A lysine on a loop of the target, a glycosyltransferase family 2 protein from Megasphaera, stood out at the binding site, where the starting antibody Fv surrounded it with acidic side chains. All structures and binding outcomes described here were computational predictions, not measurements.

Target sequence: MNSIELSVITPAYNAGKTIGCCLDSLLQSVQQAPVESICVDDGSKDDTWDILQSYSKKYDCLRVFHKENGGVGSARSLGLSQANGNYVA

Starting Fv: VH: QVQLQQPGAELVRPGASVKLSCKASGYTFTGSYMNWFKQRPDQGLEWIGRIYIIPDYTHYNQKFKDKAILTVDRSSSTAYMQLSSLTSEDSAVYYCTRINPRSETAYAFDYWGQGTSVTVSS VL: DVVMTQTPLSLPVSLGDQASISCRSSQTLLDSDGDNELHWYLQKPGQSPKLLIYKASNRFSGVPDRFSGSGSGTDFTLKISRVEAEDLGVYFCSQDLFREPTFGGGTKLEIK

In silico complex, binder last:
């Protein structure tokens, strides 16, 4: 079982237009590395959460979480609490 | 050159199911989201649901969640909608249409199929 | 649920007239990027809908410049400067800002 070296935490709010393109770039570059990507939907009103759920089914290295809106700091805190990596970014 | 090809008509019996197809060409199928609409004669457009073509994640209009099932076949670039337990209320034209979130039109429905006319004969 | 209200429901015109169609949404369509996510479509008789205007004011490819869109927030207008026979049909406005698209009830542009 591979050890996770880095957890990349990405908060998201109403990012439906852009989150897919962002994830395509990130996940292609880290898919073969000991890296996990954690995305936290901060209570988006658009389809941000739907897109995140779709991507998590395709990429085992992506973990996604959803919470009521509380701002970028609260989304990062949830991401930190879920991180398994030795380092966090 | 973007095309969404739908069969023109389907005649079905009450209580049966039908599977409508929407064959896409002229663009990267997996980079967009397929949507389905119902339109009864001289009426507006009713959104049925959307399928995100990065494994079969779907979001349905609550009204249709027990009526419609959206799927895709990536190898043939074809989207499907299965309608079940058909009644006369399901007689309508059904359109597929896409969203390309990375394009300048973003969440507008920029290209539409020709529509499939479904007739449920009692 | 975002309700899209169009007026008028029917718009009889003579060829060459200017036509104006109104669309009002129950919630603002101005997104965080500063875009008004309001789109206009034309459905000609016997045809599927076709995109005319996206993001309130941008003409889609191949749409003549006699079509223009304006408005912001909750109130939007589509104008046709000189109606031609090919412009006849039903016009719809739509939004897809809140996960589920909704359409206006349509405005039928027809000859007097």

Numbering is sequential along each chain. Antibody residues are labelled heavy or light, and unlabelled residues belong to the target. The lysine, Lys17, formed salt bridges with light Asp31, light Asp33, light Asp35 and light Glu37 in CDR-L1. CDR-H2 lay along the helix carrying Asp47, Asp50 and Ile51, CDR-L3 met the loop before that helix, and CDR-H3 reached Cys21 and Asp24. Each mutant was made from and compared with the working design, the best up to that point.

## Mutant 1

Heavy p.Arg102Trp was combined with light p.Phe98Gly and light p.Arg99Lys. The CDR-H3 arginine had paired with Asp24, contacted Cys21 and hydrogen-bonded to Tyr55 and the Gly20 backbone. In CDR-L3, the phenylalanine had rested on Lys45, while the arginine lay against Asp46 and paired with Asp50.

The mutant ranked far lower and could not be placed reliably on the target. Tryptophan cannot form a salt bridge, which may have contributed.

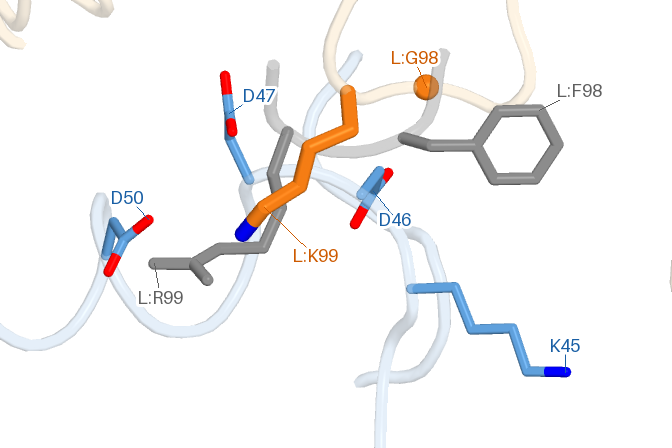
Light p.Arg99Lys and light p.Phe98Gly near Lys45, Asp46 and Asp50, with old side chains gray, new ones orange and target residues blue. Throughout, dashed lines are the polar contacts of just the one model drawn; a bond that most other predictions lack is treated as absent in the text.

## Mutant 2

Heavy p.Tyr33Ala removed a CDR-H1 ring that grazed Asp47 and Ile51. Light p.Phe98Asn and light p.Arg99Lys changed the partners of Lys45 and Asp50.

The result was a predicted loss. In a shifted pose, the alanine had no stable contact and the asparagine only brushed Lys45, although the lysine still paired with Asp50. Heavy Arg102 lost its bridge to Asp24. Removing the aromatic rings may have loosened the fit.

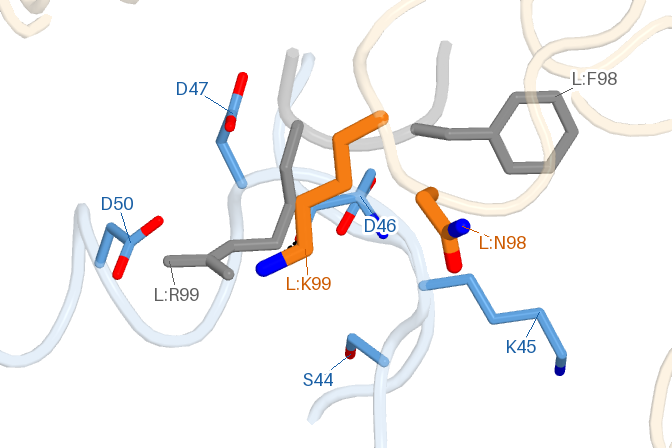
Light p.Arg99Lys and light p.Phe98Asn beside Lys45, Asp46, Asp47 and Asp50.

## Mutant 3

Heavy p.Ile54Tyr and heavy p.Tyr57Glu both fell in CDR-H2. The isoleucine had leaned on Ser54 and Tyr55, and the tyrosine had hydrogen-bonded to Asp50 and Gln53.

This mutant was predicted to bind much more weakly, and its pose was uncertain. A glutamate close to Asp50 plausibly introduced repulsion.

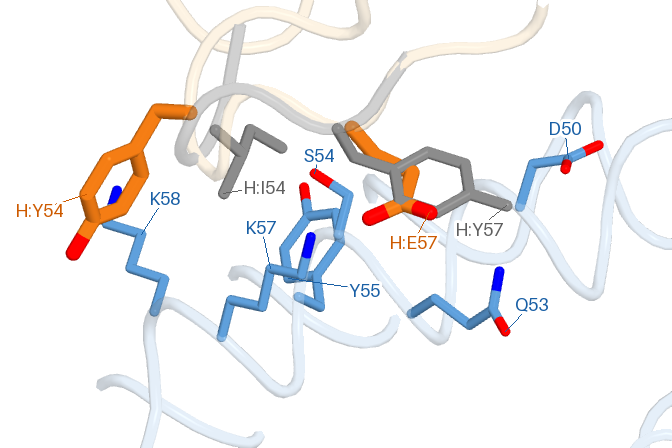
Heavy p.Tyr57Glu and heavy p.Ile54Tyr, overlaid on the earlier pose, near Asp50, Gln53, Ser54 and Tyr55.

## Mutant 4

Heavy p.Ile54Glu put a charge where isoleucine had touched Ser54 and Tyr55, and light p.Arg99Tyr replaced the arginine paired with Asp50.

The pair ranked lower. No dependable pose emerged, but removing a positive charge from beside the target's aspartates was a likely cost.

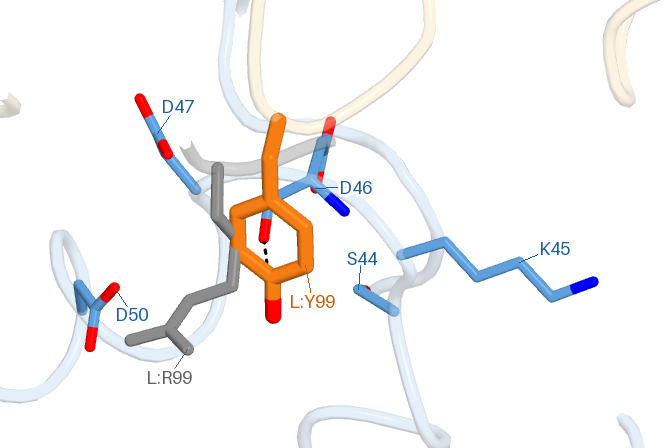
Light p.Arg99Tyr near Asp46, Asp47 and Asp50.

## Mutant 5

Heavy p.Arg102Leu and light p.Asp31Trp replaced the salt-bridge partners of Asp24 and Lys17, respectively. Light p.Phe98Ser shortened the side chain on Lys45.

A large predicted loss followed, with no trustworthy model of the contacts. Hydrophobic side chains were probably poor partners for the target's charged groups.

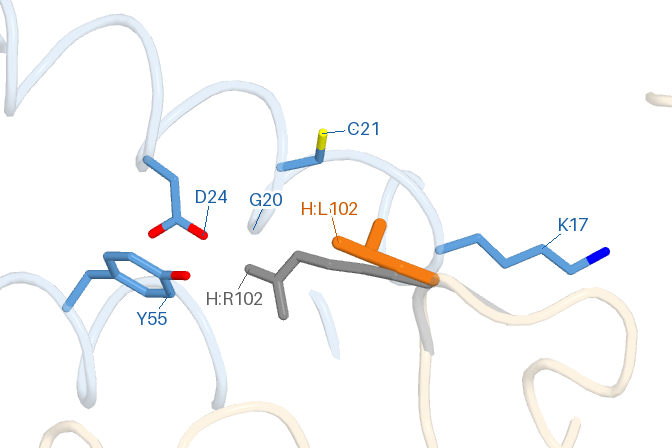
Heavy p.Arg102Leu, overlaid on the earlier pose, near Gly20, Cys21, Asp24 and Tyr55.

## Mutant 6

Heavy p.Arg50Ser in CDR-H2 and light p.Arg99Leu removed the arginines paired with Asp47 and Asp50. Heavy p.Tyr57Asn replaced the ring lying along Asp50, Gln53 and Ser54.

The mutant ranked far lower, and its position on the target was unresolved. Losing both positive charges opposite an acidic patch offered a plausible explanation.

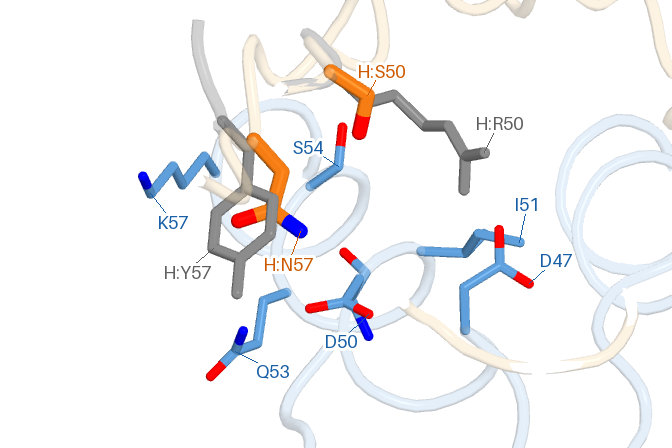
Heavy p.Tyr57Asn and heavy p.Arg50Ser, overlaid on the earlier pose, near Asp47, Asp50 and Gln53.

## Mutant 7

Heavy p.Tyr33Phe took the hydroxyl from the ring near Asp47 and Ile51, while light p.Arg99Tyr again replaced the partner of Asp50.

Binding was predicted to be much weaker, with no reliable pose. The light-chain swap shared with mutant 4 was the natural suspect, though neither mutant isolated it.

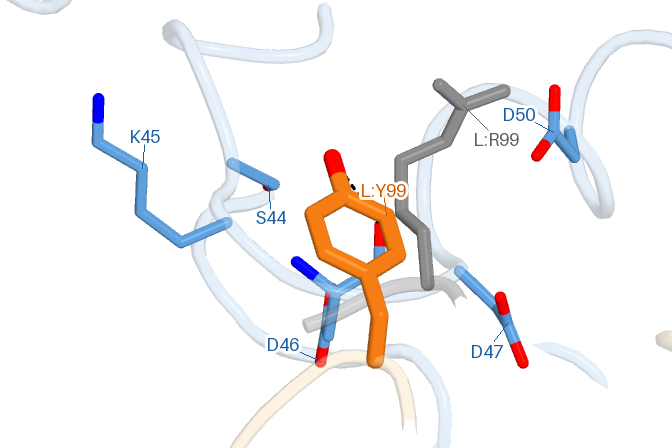
Light p.Arg99Tyr beside Lys45, Asp46, Asp47 and Asp50.

## Mutant 8

Heavy p.Pro55Ile replaced a CDR-H2 proline that sat against Lys57 and Lys58. Heavy p.Pro101Gly replaced a CDR-H3 proline that skimmed Lys17.

The mutant ranked higher and became the working design. The pose shifted, and the isoleucine settled on Ser54 and Tyr55 while the glycine brushed Lys17 and Thr18. Heavy Tyr33 gained contact with Lys17 and a hydrogen bond to the Gly16 backbone. Meanwhile heavy Tyr52 left Asp47 and Asp50, and heavy Arg50 approached the like-charged Lys17. Proline restricts the backbone, so these swaps may have freed the loops to find a better overall fit.

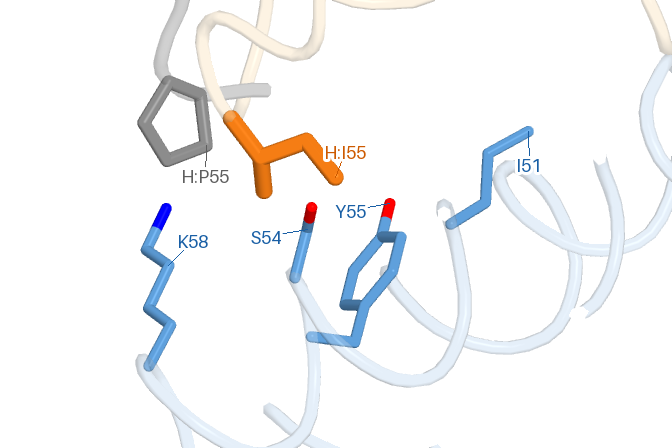
Heavy p.Pro55Ile near Ser54, Tyr55 and Lys58, with the earlier binder overlaid on the mutant's pose.

## Mutant 9

Heavy p.Gly101Ala added a methyl group near Lys17 and Thr18, and light p.Phe98Tyr added a hydroxyl to the ring on Lys45.

Together they gave a predicted loss. The tyrosine stayed on Lys45, and the alanine added only a faint touch on Cys21, so the contacts did not explain the result.

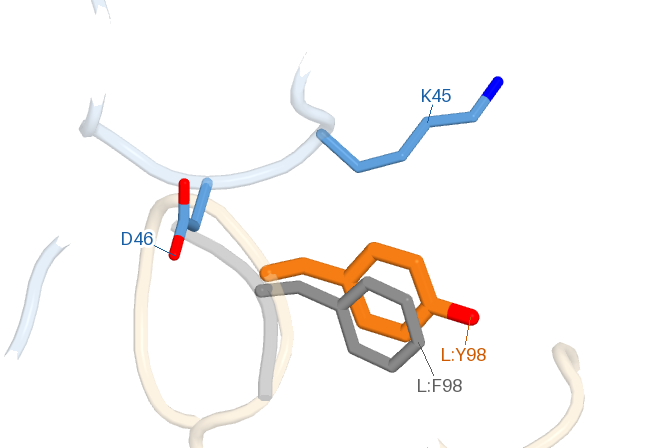
Light p.Phe98Tyr beside Lys45 and Asp46.

## Mutant 10

Heavy p.Gly101Leu and heavy p.Tyr107Trp enlarged CDR-H3 side chains. The glycine had grazed Lys17 and Thr18, while the tyrosine lay on Lys17 and hydrogen-bonded to the Asn14 backbone.

The mutant ranked far lower. Leucine reached Cys21, and tryptophan stayed on Lys17 without the hydrogen bond. Heavy Tyr33 and heavy Ile99 both lost contact with Lys17, suggesting that the extra bulk disturbed the packing around it.

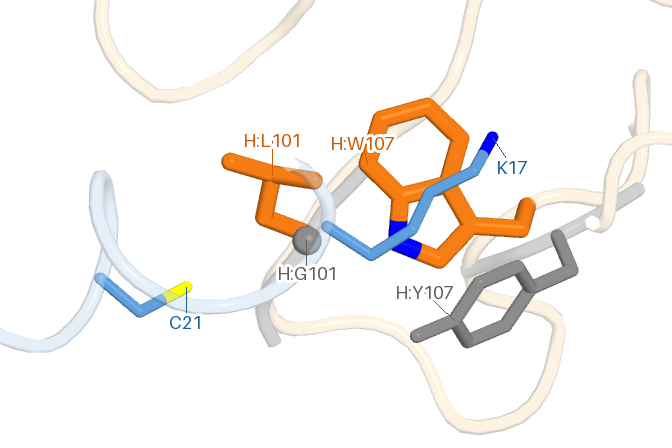
Heavy p.Tyr107Trp and heavy p.Gly101Leu near Lys17 and Cys21, with the earlier binder overlaid on the mutant's pose.

## Mutant 11

Heavy p.Ile55Leu altered the contact with Ser54 and Tyr55, and heavy p.Gly101Leu recurred near Lys17. Heavy p.Tyr57Ala removed a side chain that now covered Asp47, Asp50 and Ile51 and hydrogen-bonded to Asp47.

The predicted loss was large, and no pose was convincing. Either the missing ring or the bulk at heavy position 101 could have contributed.

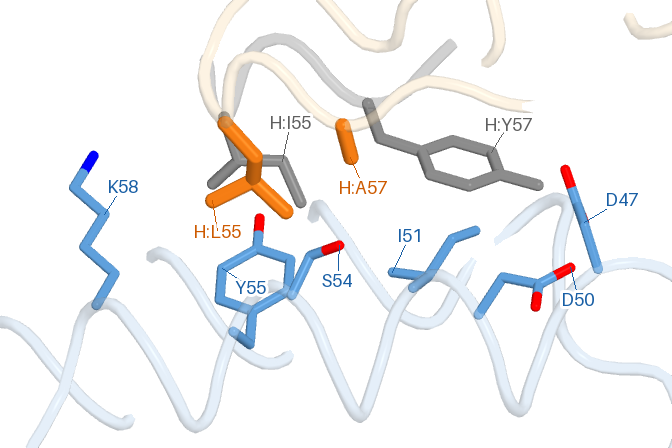
Heavy p.Ile55Leu and heavy p.Tyr57Ala along Asp47, Asp50, Ile51, Ser54 and Tyr55.

## Mutant 12

Heavy p.Arg50Leu removed the positive charge near Lys17, and heavy p.Ile99Phe enlarged a CDR-H3 residue touching that lysine. Light p.Phe98Tyr modified the ring on Lys45.

The mutant was predicted to bind much more weakly and had no well-defined pose. Any relief of repulsion was apparently outweighed, perhaps by crowding around Lys17.

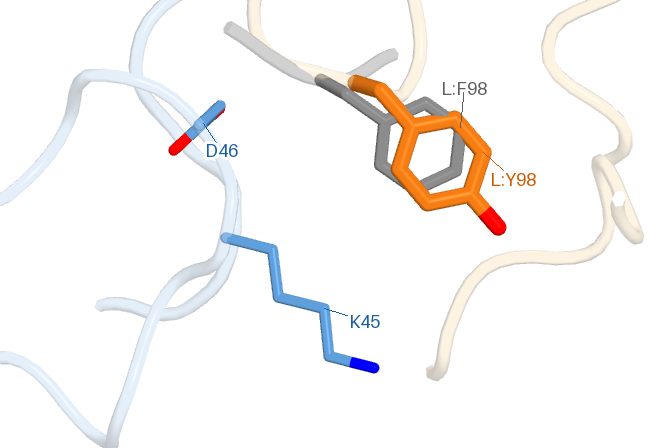
Light p.Phe98Tyr near Lys45 and Asp46.

## Mutant 13

Heavy p.Gly31Asn added a side chain where CDR-H1 grazed Cys21, and heavy p.Ile54Glu changed a residue now resting on Asp24. Heavy p.Tyr107Gln replaced the tyrosine that engaged Asn14 and Lys17.

This was a predicted gain, and all three swaps were carried forward. The asparagine contacted Cys21 and hydrogen-bonded to Asp24, while the glutamine touched Thr18 and made a backbone hydrogen bond to Lys17. Light Glu37 regained its bridge to Lys17, and heavy Arg50 no longer sat close to that charge. These polar changes may have outweighed the new glutamate's unfavorable closeness to Asp24.

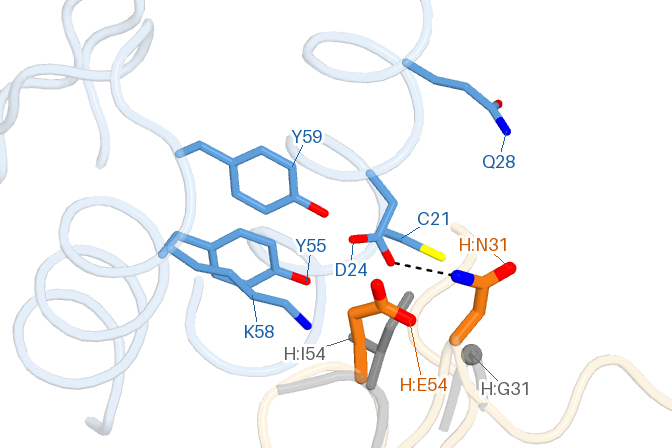
Heavy p.Ile54Glu and heavy p.Gly31Asn near Cys21, Asp24, Tyr55 and Lys58.

## Mutant 14

Heavy p.Tyr52Leu replaced a CDR-H2 tyrosine that spanned Gly20 and Ile51 and hydrogen-bonded to the Cys21 backbone. Heavy p.Glu104Asp changed a CDR-H3 residue without lasting target contact, and light p.Phe98Gly removed the ring on Lys45.

The combination ranked far lower. Leucine kept only Ile51, glycine just brushed Asp46 and Asp47, and aspartate found no partner. Hydrogen bonds elsewhere to Asp24, Asp46 and Asp50 disappeared, suggesting that one or both rings had supported the wider interface.

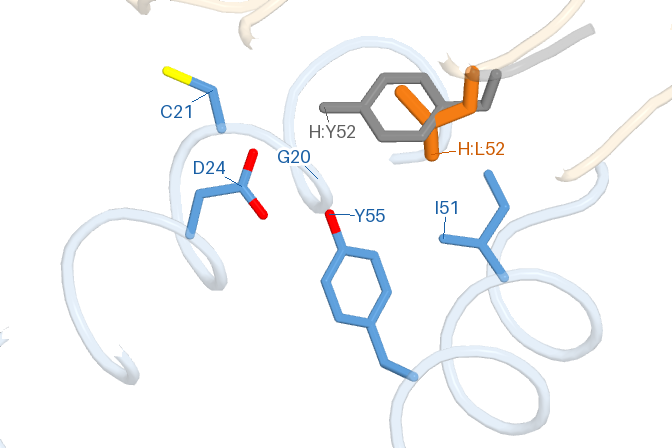
Heavy p.Tyr52Leu among Gly20, Cys21, Asp24 and Ile51.

## Mutant 15

Heavy p.Ile55Val trimmed the side chain on Ile51, Ser54 and Tyr55. Light p.Asp96Asn neutralized a CDR-L3 residue paired with Lys17.

Weaker binding was predicted. Valine no longer reached Ile51, and asparagine made a backbone hydrogen bond to Lys17 in place of the salt bridge. Light Glu37 lost its bridge too, so poorer charge compensation at Lys17 probably contributed.

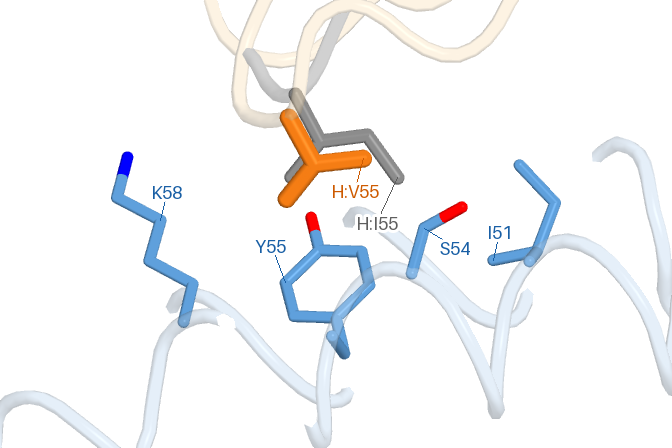
Heavy p.Ile55Val beside Ile51, Ser54 and Tyr55.

## Mutant 16

Heavy p.Tyr33Phe changed the tyrosine that lay on Gly16 and hydrogen-bonded to its backbone. Heavy p.Ile99Leu reshaped a side chain against Lys17.

The mutant was predicted to bind more tightly and became the working design. Phenylalanine contacted Lys17 and Ile51, leucine stayed on Lys17, and light Asp96 moved against it. Closer packing along the lysine may have offset the loss of hydrogen bonds to Gly16 and from heavy Tyr57 to Asp50. The same phenylalanine had appeared in mutant 7, but with a different parent and partner swap.

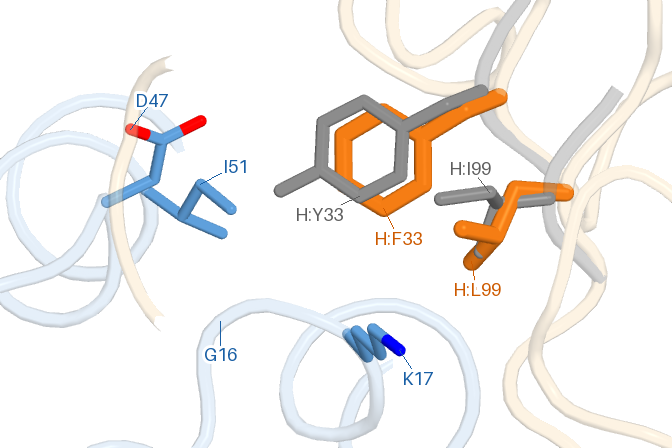
Heavy p.Tyr33Phe and heavy p.Ile99Leu near Gly16, Lys17 and Ile51.

## Mutant 17

Heavy p.Tyr52Leu replaced the tyrosine engaging Gly20, Cys21 and Asp24, and heavy p.Tyr57His replaced the one on Asp47, Asp50 and Ile51. Light p.Phe98Tyr altered the ring touching Asn14 and Lys45.

The outcome was a large predicted loss. Leucine again touched only Ile51, histidine hydrogen-bonded to Ser54 instead of Asp47, and the new tyrosine made only glancing contacts. Heavy Asn31 lost its bond to Asp24 and light Arg99 its bridge to Asp47. A looser hold on both aspartates was the likely cause.

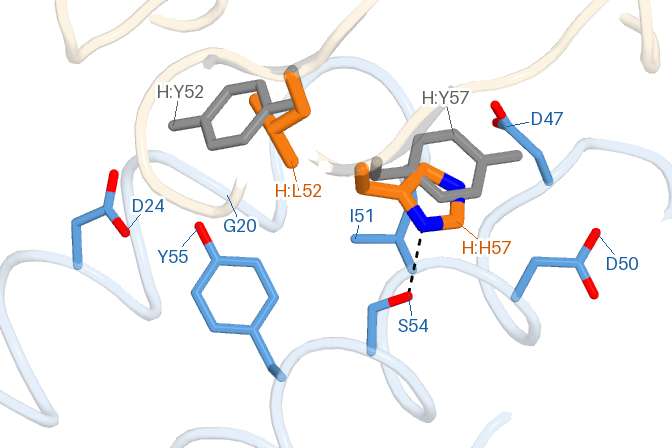
Heavy p.Tyr57His and heavy p.Tyr52Leu near Asp24, Asp47, Ile51 and Ser54.

## Mutant 18

Light p.Phe98Gly removed the ring on Asn14 and Lys45. Light p.Arg99Lys replaced an arginine that bridged Asp47 and Asp50 and hydrogen-bonded to the Asp46 backbone.

The mutant ranked lower. Glycine only skimmed the target, and lysine kept the Asp50 bridge without the other bonds. Lys17 also lost its bonds to heavy Gln107 and light Glu37. Arginine's broad guanidinium group probably spanned the aspartates better, although the missing ring may have mattered as much.

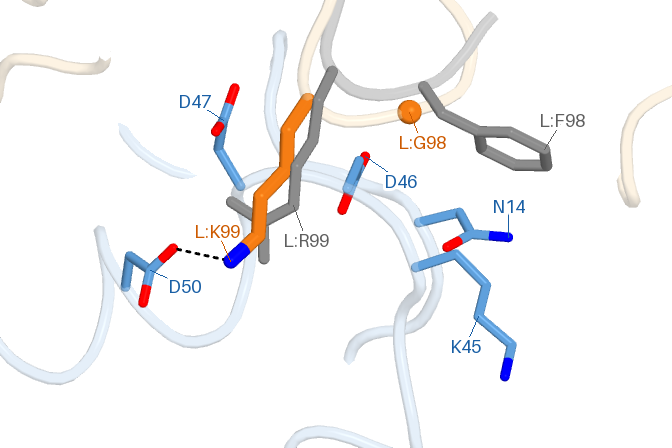
Light p.Arg99Lys and light p.Phe98Gly near Asn14, Lys45, Asp47 and Asp50.

## The final design

Mutant 16 was the best overall and ranked far higher than the start. It accumulated the heavy-chain swaps p.Gly31Asn, p.Tyr33Phe, p.Ile54Glu, p.Pro55Ile, p.Ile99Leu, p.Pro101Gly and p.Tyr107Gln, and its light chain was unchanged.

Final Fv: VH: QVQLQQPGAELVRPGASVKLSCKASGYTFTNSFMNWFKQRPDQGLEWIGRIYIEIDYTHYNQKFKDKAILTVDRSSSTAYMQLSSLTSEDSAVYYCTRLNGRSETAQAFDYWGQGTSVTVSS VL: DVVMTQTPLSLPVSLGDQASISCRSSQTLLDSDGDNELHWYLQKPGQSPKLLIYKASNRFSGVPDRFSGSGSGTDFTLKISRVEAEDLGVYFCSQDLFREPTFGGGTKLEIK

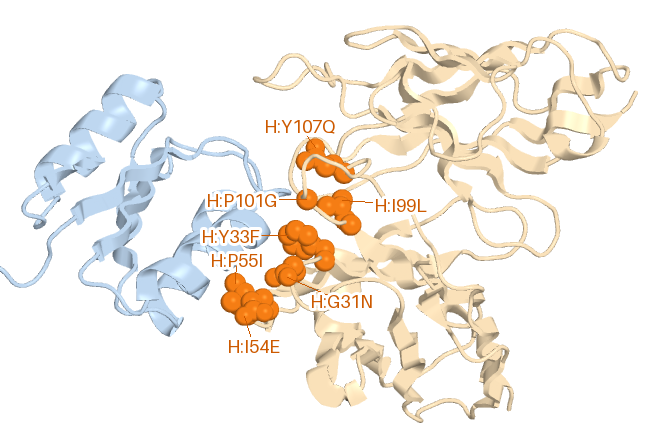
The final complex, with the target pale blue, the binder pale orange and side chains that differ from the start as orange spheres.

## What the predictions favored

No swap was tested alone, so preferences at single positions remained inferences. The predictions favored enclosing Lys17, with carboxylates at light Glu37 and light Asp96 for its charge, and nonpolar heavy Phe33 and heavy Leu99 alongside it. Heavy Gln107 added a backbone hydrogen bond, and glycine was preferred at heavy position 101.

The acidic patch at Asp47 and Asp50 was best matched by heavy Arg50, light Arg99 and the ring and hydroxyl of heavy Tyr57. Asp24 suited the hydrogen-bond donors heavy Asn31 and heavy Tyr52. At the edges, hydrophobic heavy Ile55 covered Ser54 and Tyr55, light Phe98 covered Asn14 and Lys45, and heavy Glu54 paired with Lys58.

The predictions disfavored combinations that removed charged partners of Lys17 or the aspartates, enlarged heavy positions 99, 101 or 107, shrank heavy Tyr52 or heavy Tyr57, or replaced light Phe98 or light Arg99, even conservatively.